# Designing a minibinder for RuvB

The target was the Holliday junction branch migration complex subunit RuvB from Rickettsia africae.

Target sequence: MTNILSPEKSENDQELPIRPSYLQEFVGQQQIKENLSVFIKAAKSRNEHLDHTLFYGPPGLGKTTLAKIISNEIGGNFKSTSGPAILKVADLAAILTNLEKNDVLFIDEIHRLNTAIEEVLYPAMEDFELDIIIGEGSAARSVKITLPKFTLIGATTRLGLLSNPLRDRFGIPMRLNFYNTEELKKVLNRASKLLDIDLTDSGSEEIAKRSRGTPRIALRLLRRIRDFAAVDGKSRVDKEISDFGLNRLEVDCIGLDSNDYRYLKFIADNYNGGPVGIETIAAALSEQRDALEETIEPYLIQIGLLQRTPRGRVITIAAFEHLKMPVPNQSHHQFNIFNENE

Starting binder: SEEALEIIKERFKYGIEVIRKEGPDSKEGKKAFDDIFQLTKALESASPKEVEEVFEFLLKNASKEDLKKLADRLKGENNDELKELYKRIKEKL

Backbone model:
């Protein structure tokens, strides 16, 4: 289901040699790093657990890496799972009962937990307790299992996907943002040194510009371009080999691929740029609504090609220009929609 | 209740591992014994089939040395469920 420009984690991602282990090694997200440094130091100085922490934002921005870093900084064990992987209450309960003090439990896609599992999680987060019921009917007995004080780290693409009770139990919410070109160059330069890749500044810039503001994608592209250079007998990754590799991977000058073009062209061709509802787009493209909203739309919005409005999705003048299509006549509803969000 | 039995089984397995690792007289080991005893007492609310399932799991997944440590701590307890567990351990030993 993933492609090279998908920001979602792939089993083909090779993370170990370049994954930062400590907060000061992590590139980007400066405000998050400053605040986490303070909160971790304060918790350690009082010999207390770090408050439950929520990372939200588009995929591929380092949520799992930050969670692992927190465990290393605290000195606890790191336990990682996902909302979809927790199928029943017993799955969560087994994880919780095996935690030790100051362990970090990371739940990726935490918004995908079902209600029954969320209800077990509430007392675990608030009171560090797990309730089980033995027996049936009037003979049933409730037993409370005390849990050690652990830190839950949740990750979600959008804060609005979480129920209010779950959201309110996170004391430290933190938003991750897309990386700019200079930040991505730092990610690439660090990775090239660790992977022993001779990456020039021009090569670094070319890859960074076409990586969709996303470190995971940047590192993926770096590895593929290294492969192209190696087959061609070259050790240096410069602008020319980077451009060649990216064109071969069908990634355009701003990081768009065929899926982005299908999305934009559908709206341009069939709705004169919008507005159009996301369910209509999903049906026409034979894609899941969540996939569009999480992996395609956020970057297109960030770079000014797409807007979400109350009436639906609208592509911008910049999108028409990028598609090399005539900009529609500005005399009707589309222009007014662009101005209403100001 | 099937979920509750699985949780109890996992908690027993964890408790035995803690006792093995930290020792029966350590702070951690004593807490592990207390947890096992609390859950065993709670089995009074379970059906006989459920009690059998939990006890057989414990006996199957503990070494003879683990069972000896547990039996030593169970000796003299007056609770019916703890007595039954003690009896079954002694029979296995």
């Amino acid at each position: 289901m993933t492609n090279i420009l998908s920001p979602e984690k792939s089993e083909n991602d090779q993370e170990l040699p370049i994954r930062p282990s400590y907060l000061q090694e992590f590139v980007g997200q400066q405000q998050i790093k400053e605040n986490l440094s303070v909160f971790i130091k304060a918790a350690k100085s009082r010999n207390e657990h770090l408050d439950h922490t929520l990372f939200y934002g588009p995929p591929g921005l380092g949520k799992t890496t930050l969670a692992k870093i927190i465990s290393n900084e605290i000195g606890g064990n790191f336990k990682s799972t996902s909302g979809p992987a927790i199928l029943k209450v017993a799955d969560l309960a087994a994880i919780l009962t095996n935690l030790e003090k100051n362990d970090v439990l990371f739940i990726d896609e935490i918004h995908r937990l079902n209600t029954a599992i969320e209800e077990v999680l509430y007392p675990a987060m608030e009171d560090f307790e797990l309730d089980i019921i033995i027996g049936e009917g009037s003979a049933a007995r409730s037993v409370k299992i005390t849990l050690p004080k652990f830190t839950l780290i949740g990750a979600t693409t959008r804060l609005g996907l979480l129920s209010n009770p779950l959201r309110d139990r996170f004391g430290i919410p933190m938003r991750l943002n897309f990386y700019n070109t200079e930040e991505l160059k730092k990610v690439l330069n660090r990775a090239s040194k660790l992977l022993d890749i001779d990456l020039t500044d021009s090569g670094s810039e070319e890859i960074a510009k076409r990586s969709r503001g996303t470190p995971r994608i940047a590192l993926r592209l770096l590895r593929r371009i290294r492969d192209f250079a190696a087959v061609d007998g070259k050790s240096r990754v410069d602008k020319e080999i980077s451009d060649f590799g990216l064109n071969r991977l069908e990634v355009d000058c701003i990081g768009l691929d065929s899926n982005d073009y299908r999305y934009l062209k559908f709206i341009a061709d069939n709705y004169n740029g919008g507005p159009v509802g996301i369910e209509t787009i999903a049906a026409a493209l034979s894609e899941q609504r969540d996939a569009l909203e999480e992996t395609i739309e956020p970057y297109l919005i960030q770079i000014g090609l797409l807007q979400r409005t109350p009436r639906g999705r609208v592509i911008t003048i910049a999108a028409f220009e990028h598609l090399k299509m005539p900009v529609p006549n500005q005399s009707h509803h589309q222009f007014n929609i662009f101005n209403e969000n100001e | 209740s099937e979920e509750a039995l699985e949780i109890i089984k996992e908690r027993f397995k964890y408790g035995i591992e803690v006792i093995r690792k930290e020792g029966p007289d350590s702070k951690e080991g004593k807490k592990a014994f207390d947890d096992i005893f609390q859950l065993t007492k709670a089995l009074e609310s379970a059906s006989p089939k459920e009690v059998e399932e939990v006890f057989e799991f414990l006996l199957k997944n503990a070494s003879k040395e683990d069972l000896k440590k547990l039996a030593d701590r169970l000796k003299g307890e007056n609770n019916d469920e703890l007595k039954e567990l003690y009896k079954r351990i002694k029979e296995k030993l």

All structures and binding effects were computed rather than measured, and may be mistaken.

## Round 1: Q38G/S45Y

Q38G/S45Y, in the binder's helix 2, came out behind in the prediction, so the start remained the running best. Neither design could be placed reliably on the target, leaving no contacts to explain the difference.

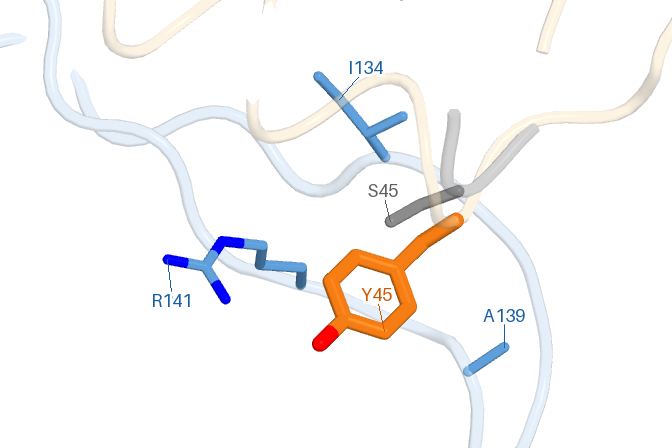
S45Y near target I134, A139 and R141, with the old side chain gray, the new one orange and target residues blue. In every panel, a dashed line is a polar contact in that particular model; only those that persist from model to model count as bonds in the text.

## Round 2: D35Q/K41E/S45A

D35Q/K41E/S45A, also in helix 2, ranked higher and became the running best. The binder now adopted a defined pose. Its Q35 lay against target I145 and hydrogen-bonded to the T146 backbone, its E41 backbone bonded to target R141, and its A45 met target I134. Glutamine can donate a hydrogen bond that aspartate cannot, and alanine suits a nonpolar neighbor, but the individual contributions were not separated.

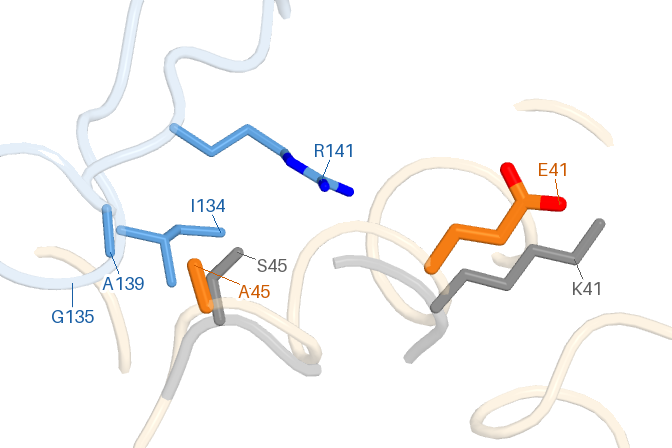
S45A and K41E with target I134, G135, A139 and R141.

## Round 3: L5M/E10I

With L5M/E10I in helix 1, predicted affinity increased, and both mutations were kept. Neither original residue had engaged the target consistently. Now M5 packed against target I134, and I10 grazed target T97 and N98. Binder Q35 also gained a hydrogen bond to the target's K144 backbone. The added nonpolar contact may have helped seat helix 1.

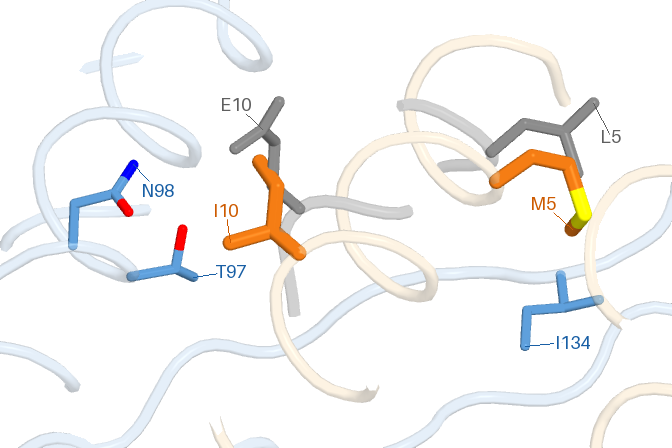
E10I and L5M with target T97, N98 and I134.

## Round 4: R11F/Q38A

The modelled interface improved with R11F/Q38A, which was carried forward. In helix 1, R11 had touched target I145 and hydrogen-bonded to the T146 backbone. F11 gave up that bond but nestled among target L130, I132 and I145, a hydrophobic patch that probably suited an aromatic ring better than a charge. In helix 2, A38 retained little of glutamine's contact with target V143.

Elsewhere, binder Q35 lost its bond to target K144, while binder E3 gained packing on target K88 and hydrogen bonds to the V89 and A90 backbone.

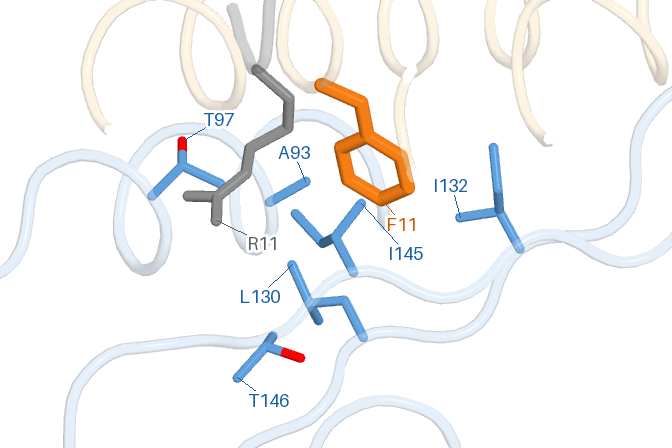
R11F among target A93, T97, L130, I132, I145 and T146.

## Round 5: A42W

A42W, in helix 2, was predicted to impair binding and was dropped. Alanine had rested against target R141. Tryptophan reached target I134 as well, but binder K31 lost its hydrogen bond to target T146. The bulky ring may have shifted the helix at a cost that outweighed the extra packing.

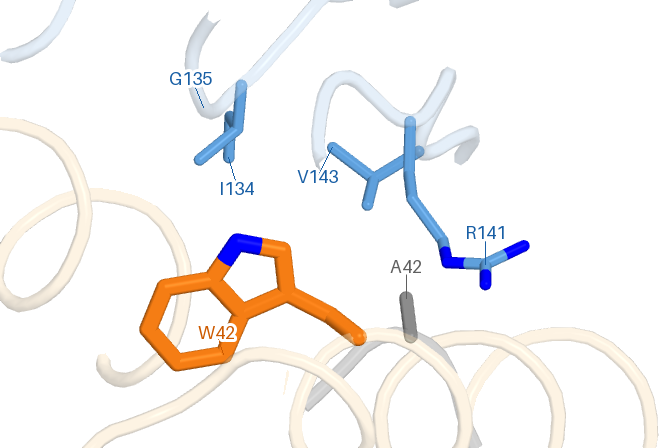
A42W with target I134, G135, R141 and V143.

## Round 6: I7L/L39G

I7L/L39G ranked far lower than the running best. In helix 1, L7 kept isoleucine's contacts with target V89 and A90 but missed I132. In helix 2, glycine gave up leucine's packing on target V143. Binder F11 also slipped away from target L130 and I132. Thinner hydrophobic coverage was a likely cause, and glycine may also have destabilized its helix.

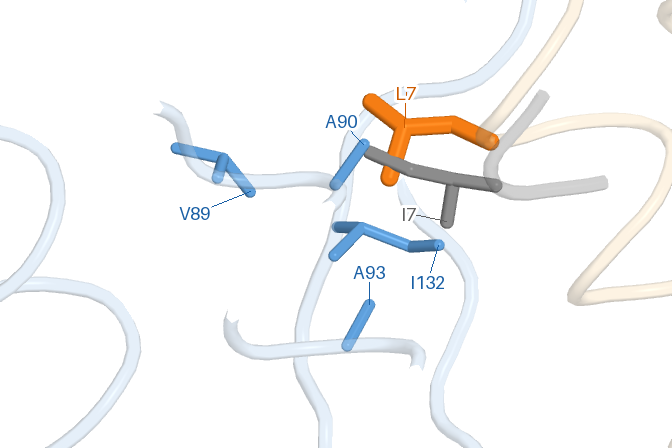
I7L with target V89, A90, A93 and I132.

## Round 7: I10M/K21M

Predicted affinity decreased sharply with I10M/K21M in helix 1, and neither mutation was kept. Binder I10, by then resting on target A94 and T97, gave way to a methionine lying on A93 and A94. Binder K21 had formed a salt bridge with target E100, which uncharged M21 could not replace. Either the lost charge pair or the shifted packing could have been responsible.

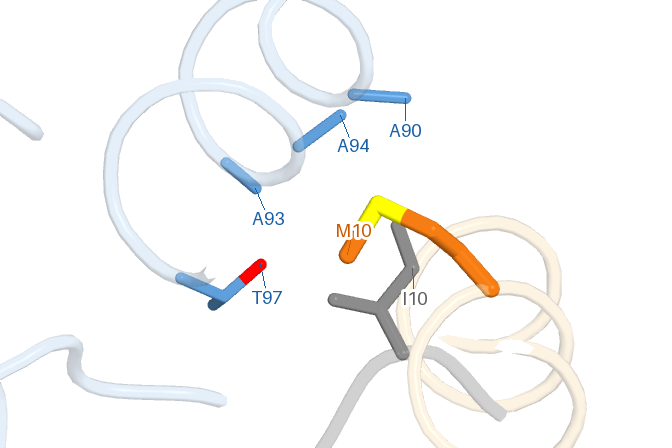
I10M with target A90, A93, A94 and T97.

## Round 8: I8V/K27P

I8V/K27P came out ahead in the prediction and became the running best. The smaller V8 preserved helix 1's contact with target I134, and binder M5 regained its packing there. Position 27, in helix 2, had no lasting target contact as lysine or proline. A snugger fit around I134 or a change in the binder's own shape may have helped.

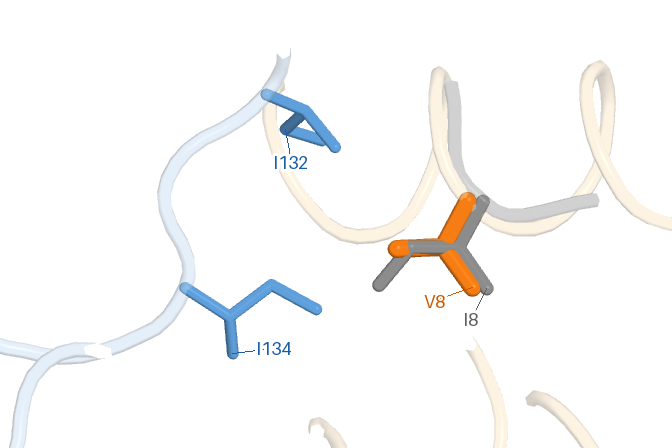
I8V beside target I132 and I134.

## Round 9: E3K/A42L/A45G

The modelled interface deteriorated severely with E3K/A42L/A45G, and the set was discarded. No reliable pose remained. In the running best, E3 had hydrogen-bonded to the backbone of target V89 and A90, while both helix 2 alanines lay against target R141. Placing a positive charge beside target K88, crowding position 42 and loosening the helix with glycine were all plausible causes.

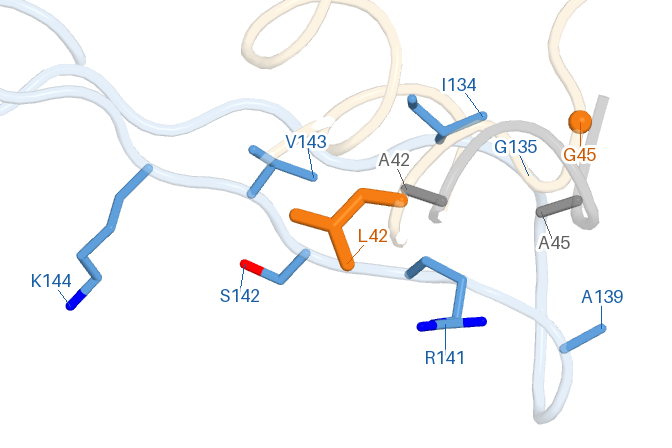
A42L and A45G, laid onto the earlier design's pose, with target I134, G135, R141 and V143.

## Round 10: G15L

G15L, in helix 1, was predicted to improve binding and was retained. Glycine had made no stable target contact, and leucine only brushed target I145. So light a touch explained little, and leucine's stronger preference for helices may have mattered more.

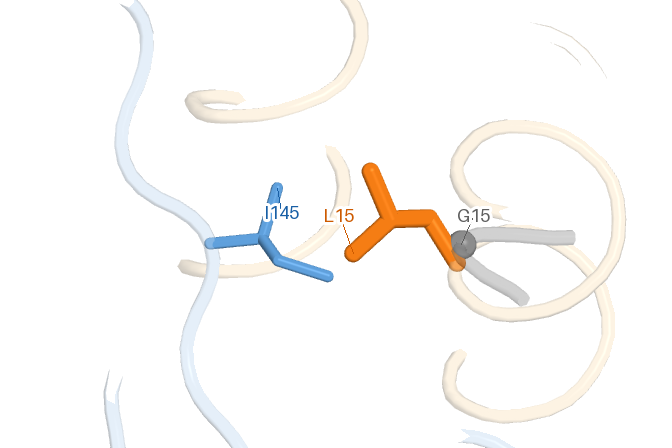
G15L beside target I145.

## Round 11: L15K/E44A/A46M

L15K/E44A/A46M fell far behind the running best in the prediction. K15 exchanged a faint contact with target I145 for one with T97, and A44 lost helix 2's salt bridge to target R141. In a binder loop, M46 pressed more closely on target I134, while binder V8 lost contact with it. The missing salt bridge and competition for I134 may both have contributed.

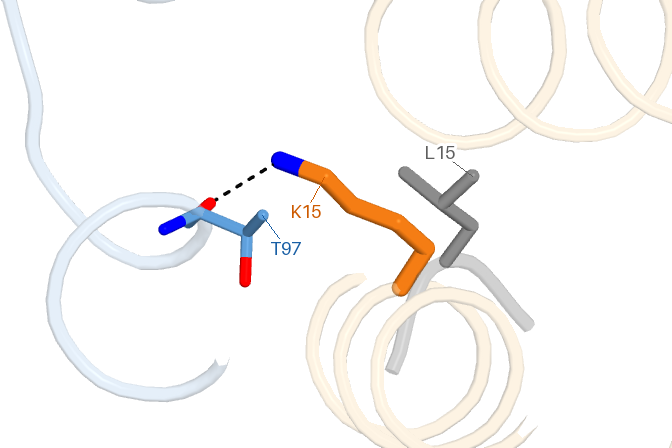
L15K near target T97, with the old binder laid onto the new pose.

## Round 12: A4V/I7W

A4V/I7W, in helix 1, caused a large decrease in predicted affinity and was set aside. V4 lost alanine's light contact with target I132 and I133. W7 reached target I134 but left V89, and binder E3 lost its packing on target K88 and A90 and its bond to the A90 backbone. Together with round 6, this suggested that isoleucine's shape suited position 7, although neither replacement was tested alone.

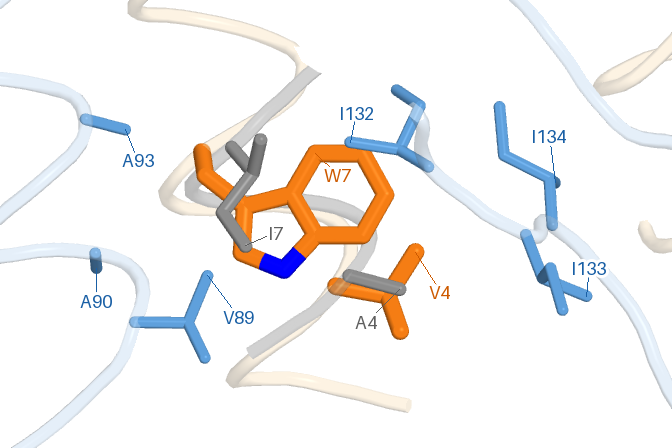
I7W and A4V with target V89, A90, A93, I132, I133 and I134.

## Round 13: I10A/A38L

The pair I10A/A38L ranked much lower and was not kept. Binder I10 had spanned target A90, A94 and T97, whereas alanine scarcely reached T97. In helix 2, L38 touched target V143 as lightly as alanine had. Lost packing against the target helix seemed the likelier explanation.

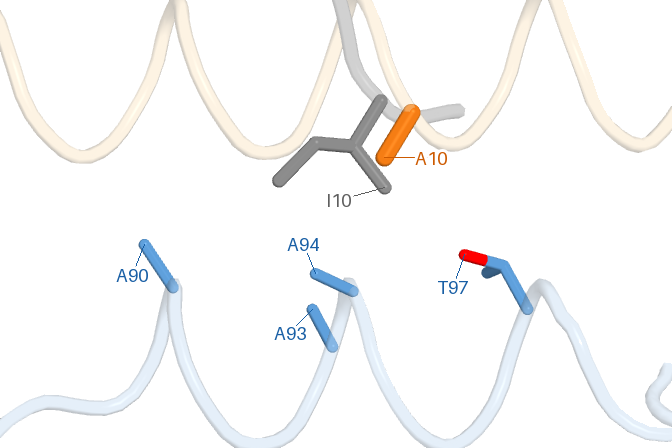
I10A with target A90, A93, A94 and T97.

## Round 14: E44D

E44D left predicted affinity essentially unchanged, and the running best kept E44. The shorter aspartate still formed the salt bridge from helix 2 to target R141, suggesting that charge mattered more than length here.

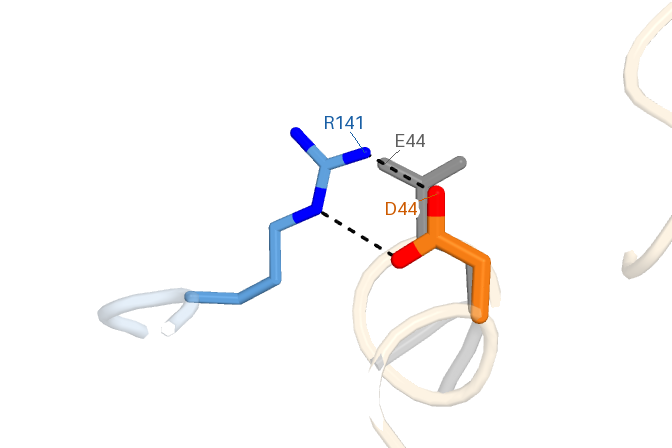
E44D beside target R141.

## Round 15: Y14Q/A42L

Y14Q/A42L was predicted to impair binding greatly and was rejected. The variant had no dependable pose. In helix 1, Y14 had packed against target T97, I145, T146 and P148 and hydrogen-bonded to the T146 backbone, a broad footprint that glutamine probably could not match. However, A42L had also been present when the pose was lost in round 9, so bulk beside target R141 was another candidate.

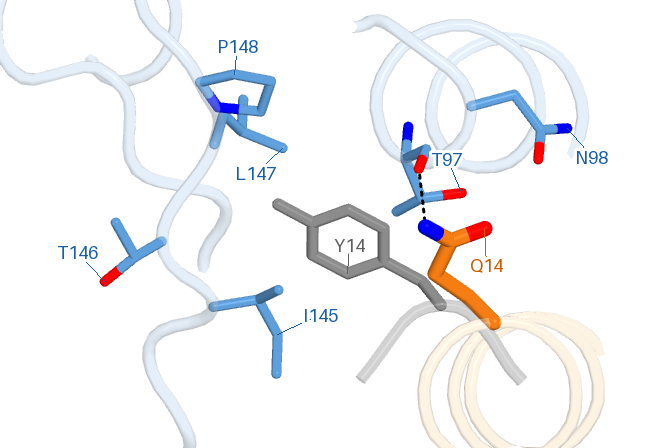
Y14Q with target T97, N98, I145, T146, L147 and P148.

## Round 16: K31N/E44D

K31N/E44D, in helix 2, ranked about level with the running best and was not adopted. N31 replaced lysine's packing on target T146 with a hydrogen bond, and D44 again paired with target R141. Both positions appeared to tolerate a shorter side chain that kept its partner.

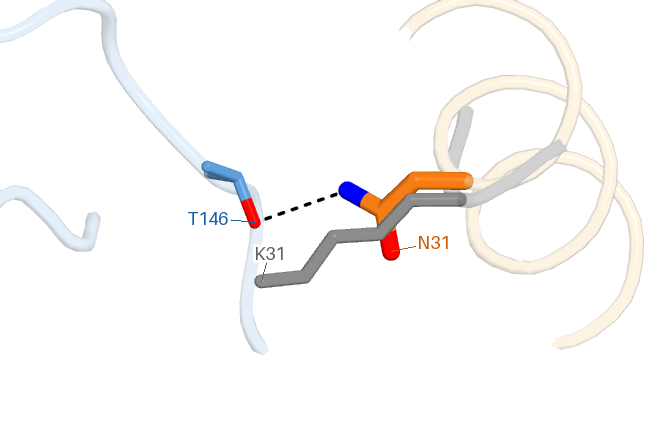
K31N beside target T146.

## Round 17: F11R/Q35E/S63D

With F11R/Q35E/S63D, the modelled interface deteriorated markedly, and the running best stood. R11 recovered its bond to the target's T146 backbone but abandoned T97, L130 and I132. E35 lost glutamine's hydrogen bonds to target T146, and binder E3 lost its bonds to the target backbone. Loop position 63 had no consistent target contact before or after. Charges at positions 11 and 35 probably fitted poorly against this largely nonpolar surface.

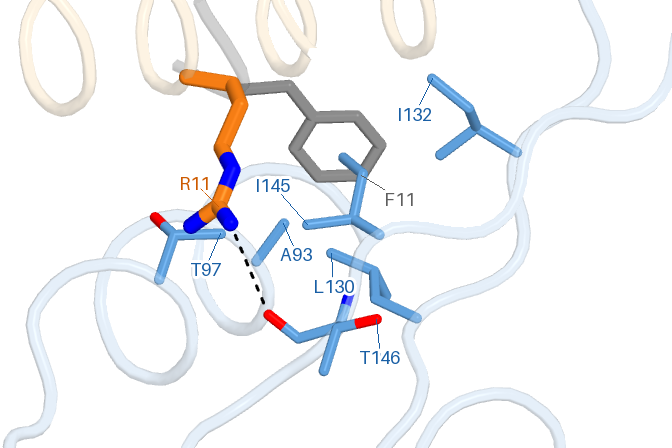
F11R among target A93, T97, L130, I132, I145 and T146.

## The final design and what the predictions favored

The best design came from round 10 and ranked far higher than the start, with a confidently predicted interface. It carried L5M/I8V/E10I/R11F/G15L/K27P/D35Q/Q38A/K41E/S45A.

Final binder: SEEAMEIVKIFFKYLIEVIRKEGPDSPEGKKAFDQIFALTEALEAASPKEVEEVFEFLLKNASKEDLKKLADRLKGENNDELKELYKRIKEKL

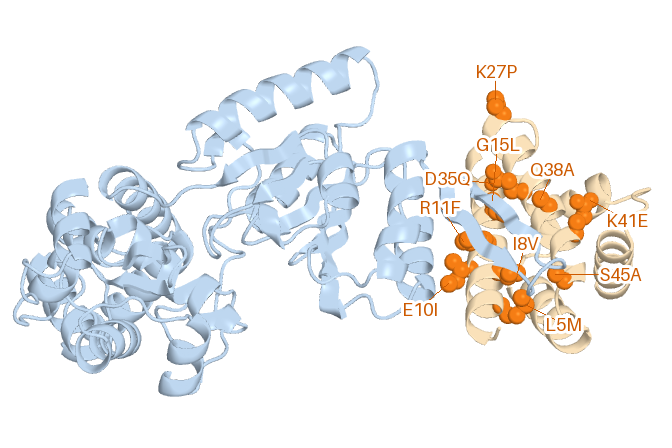
The final complex, with the target pale blue, the binder pale orange and side chains that differ from the start as orange spheres.

The predictions favored a hydrophobic face on binder helix 1: branched I7 and I10 against the target helix spanning V89 to T97, aromatic F11 on target L130, I132 and I145, and aromatic Y14 reaching target P148. Binder M5 and V8 covered target I134, and leucine was preferred to glycine at position 15. On helix 2, they favored nonpolar L39 against target V143 and small alanines at 42 and 45 beside target R141.

Around this core, the favored polar contacts joined binder E3 and neutral Q35 to the target backbone, binder K21 to target E100, and either acidic residue at binder position 44 to target R141. Binder E6 also paired with target K88 but was never varied.

The predictions disfavored bulk at binder position 42. They also went against variants that reshaped I7 or I10, replaced the interface aromatics with polar residues, broke salt bridges or put glycine into helix 2, although those lessons all came from combined mutations.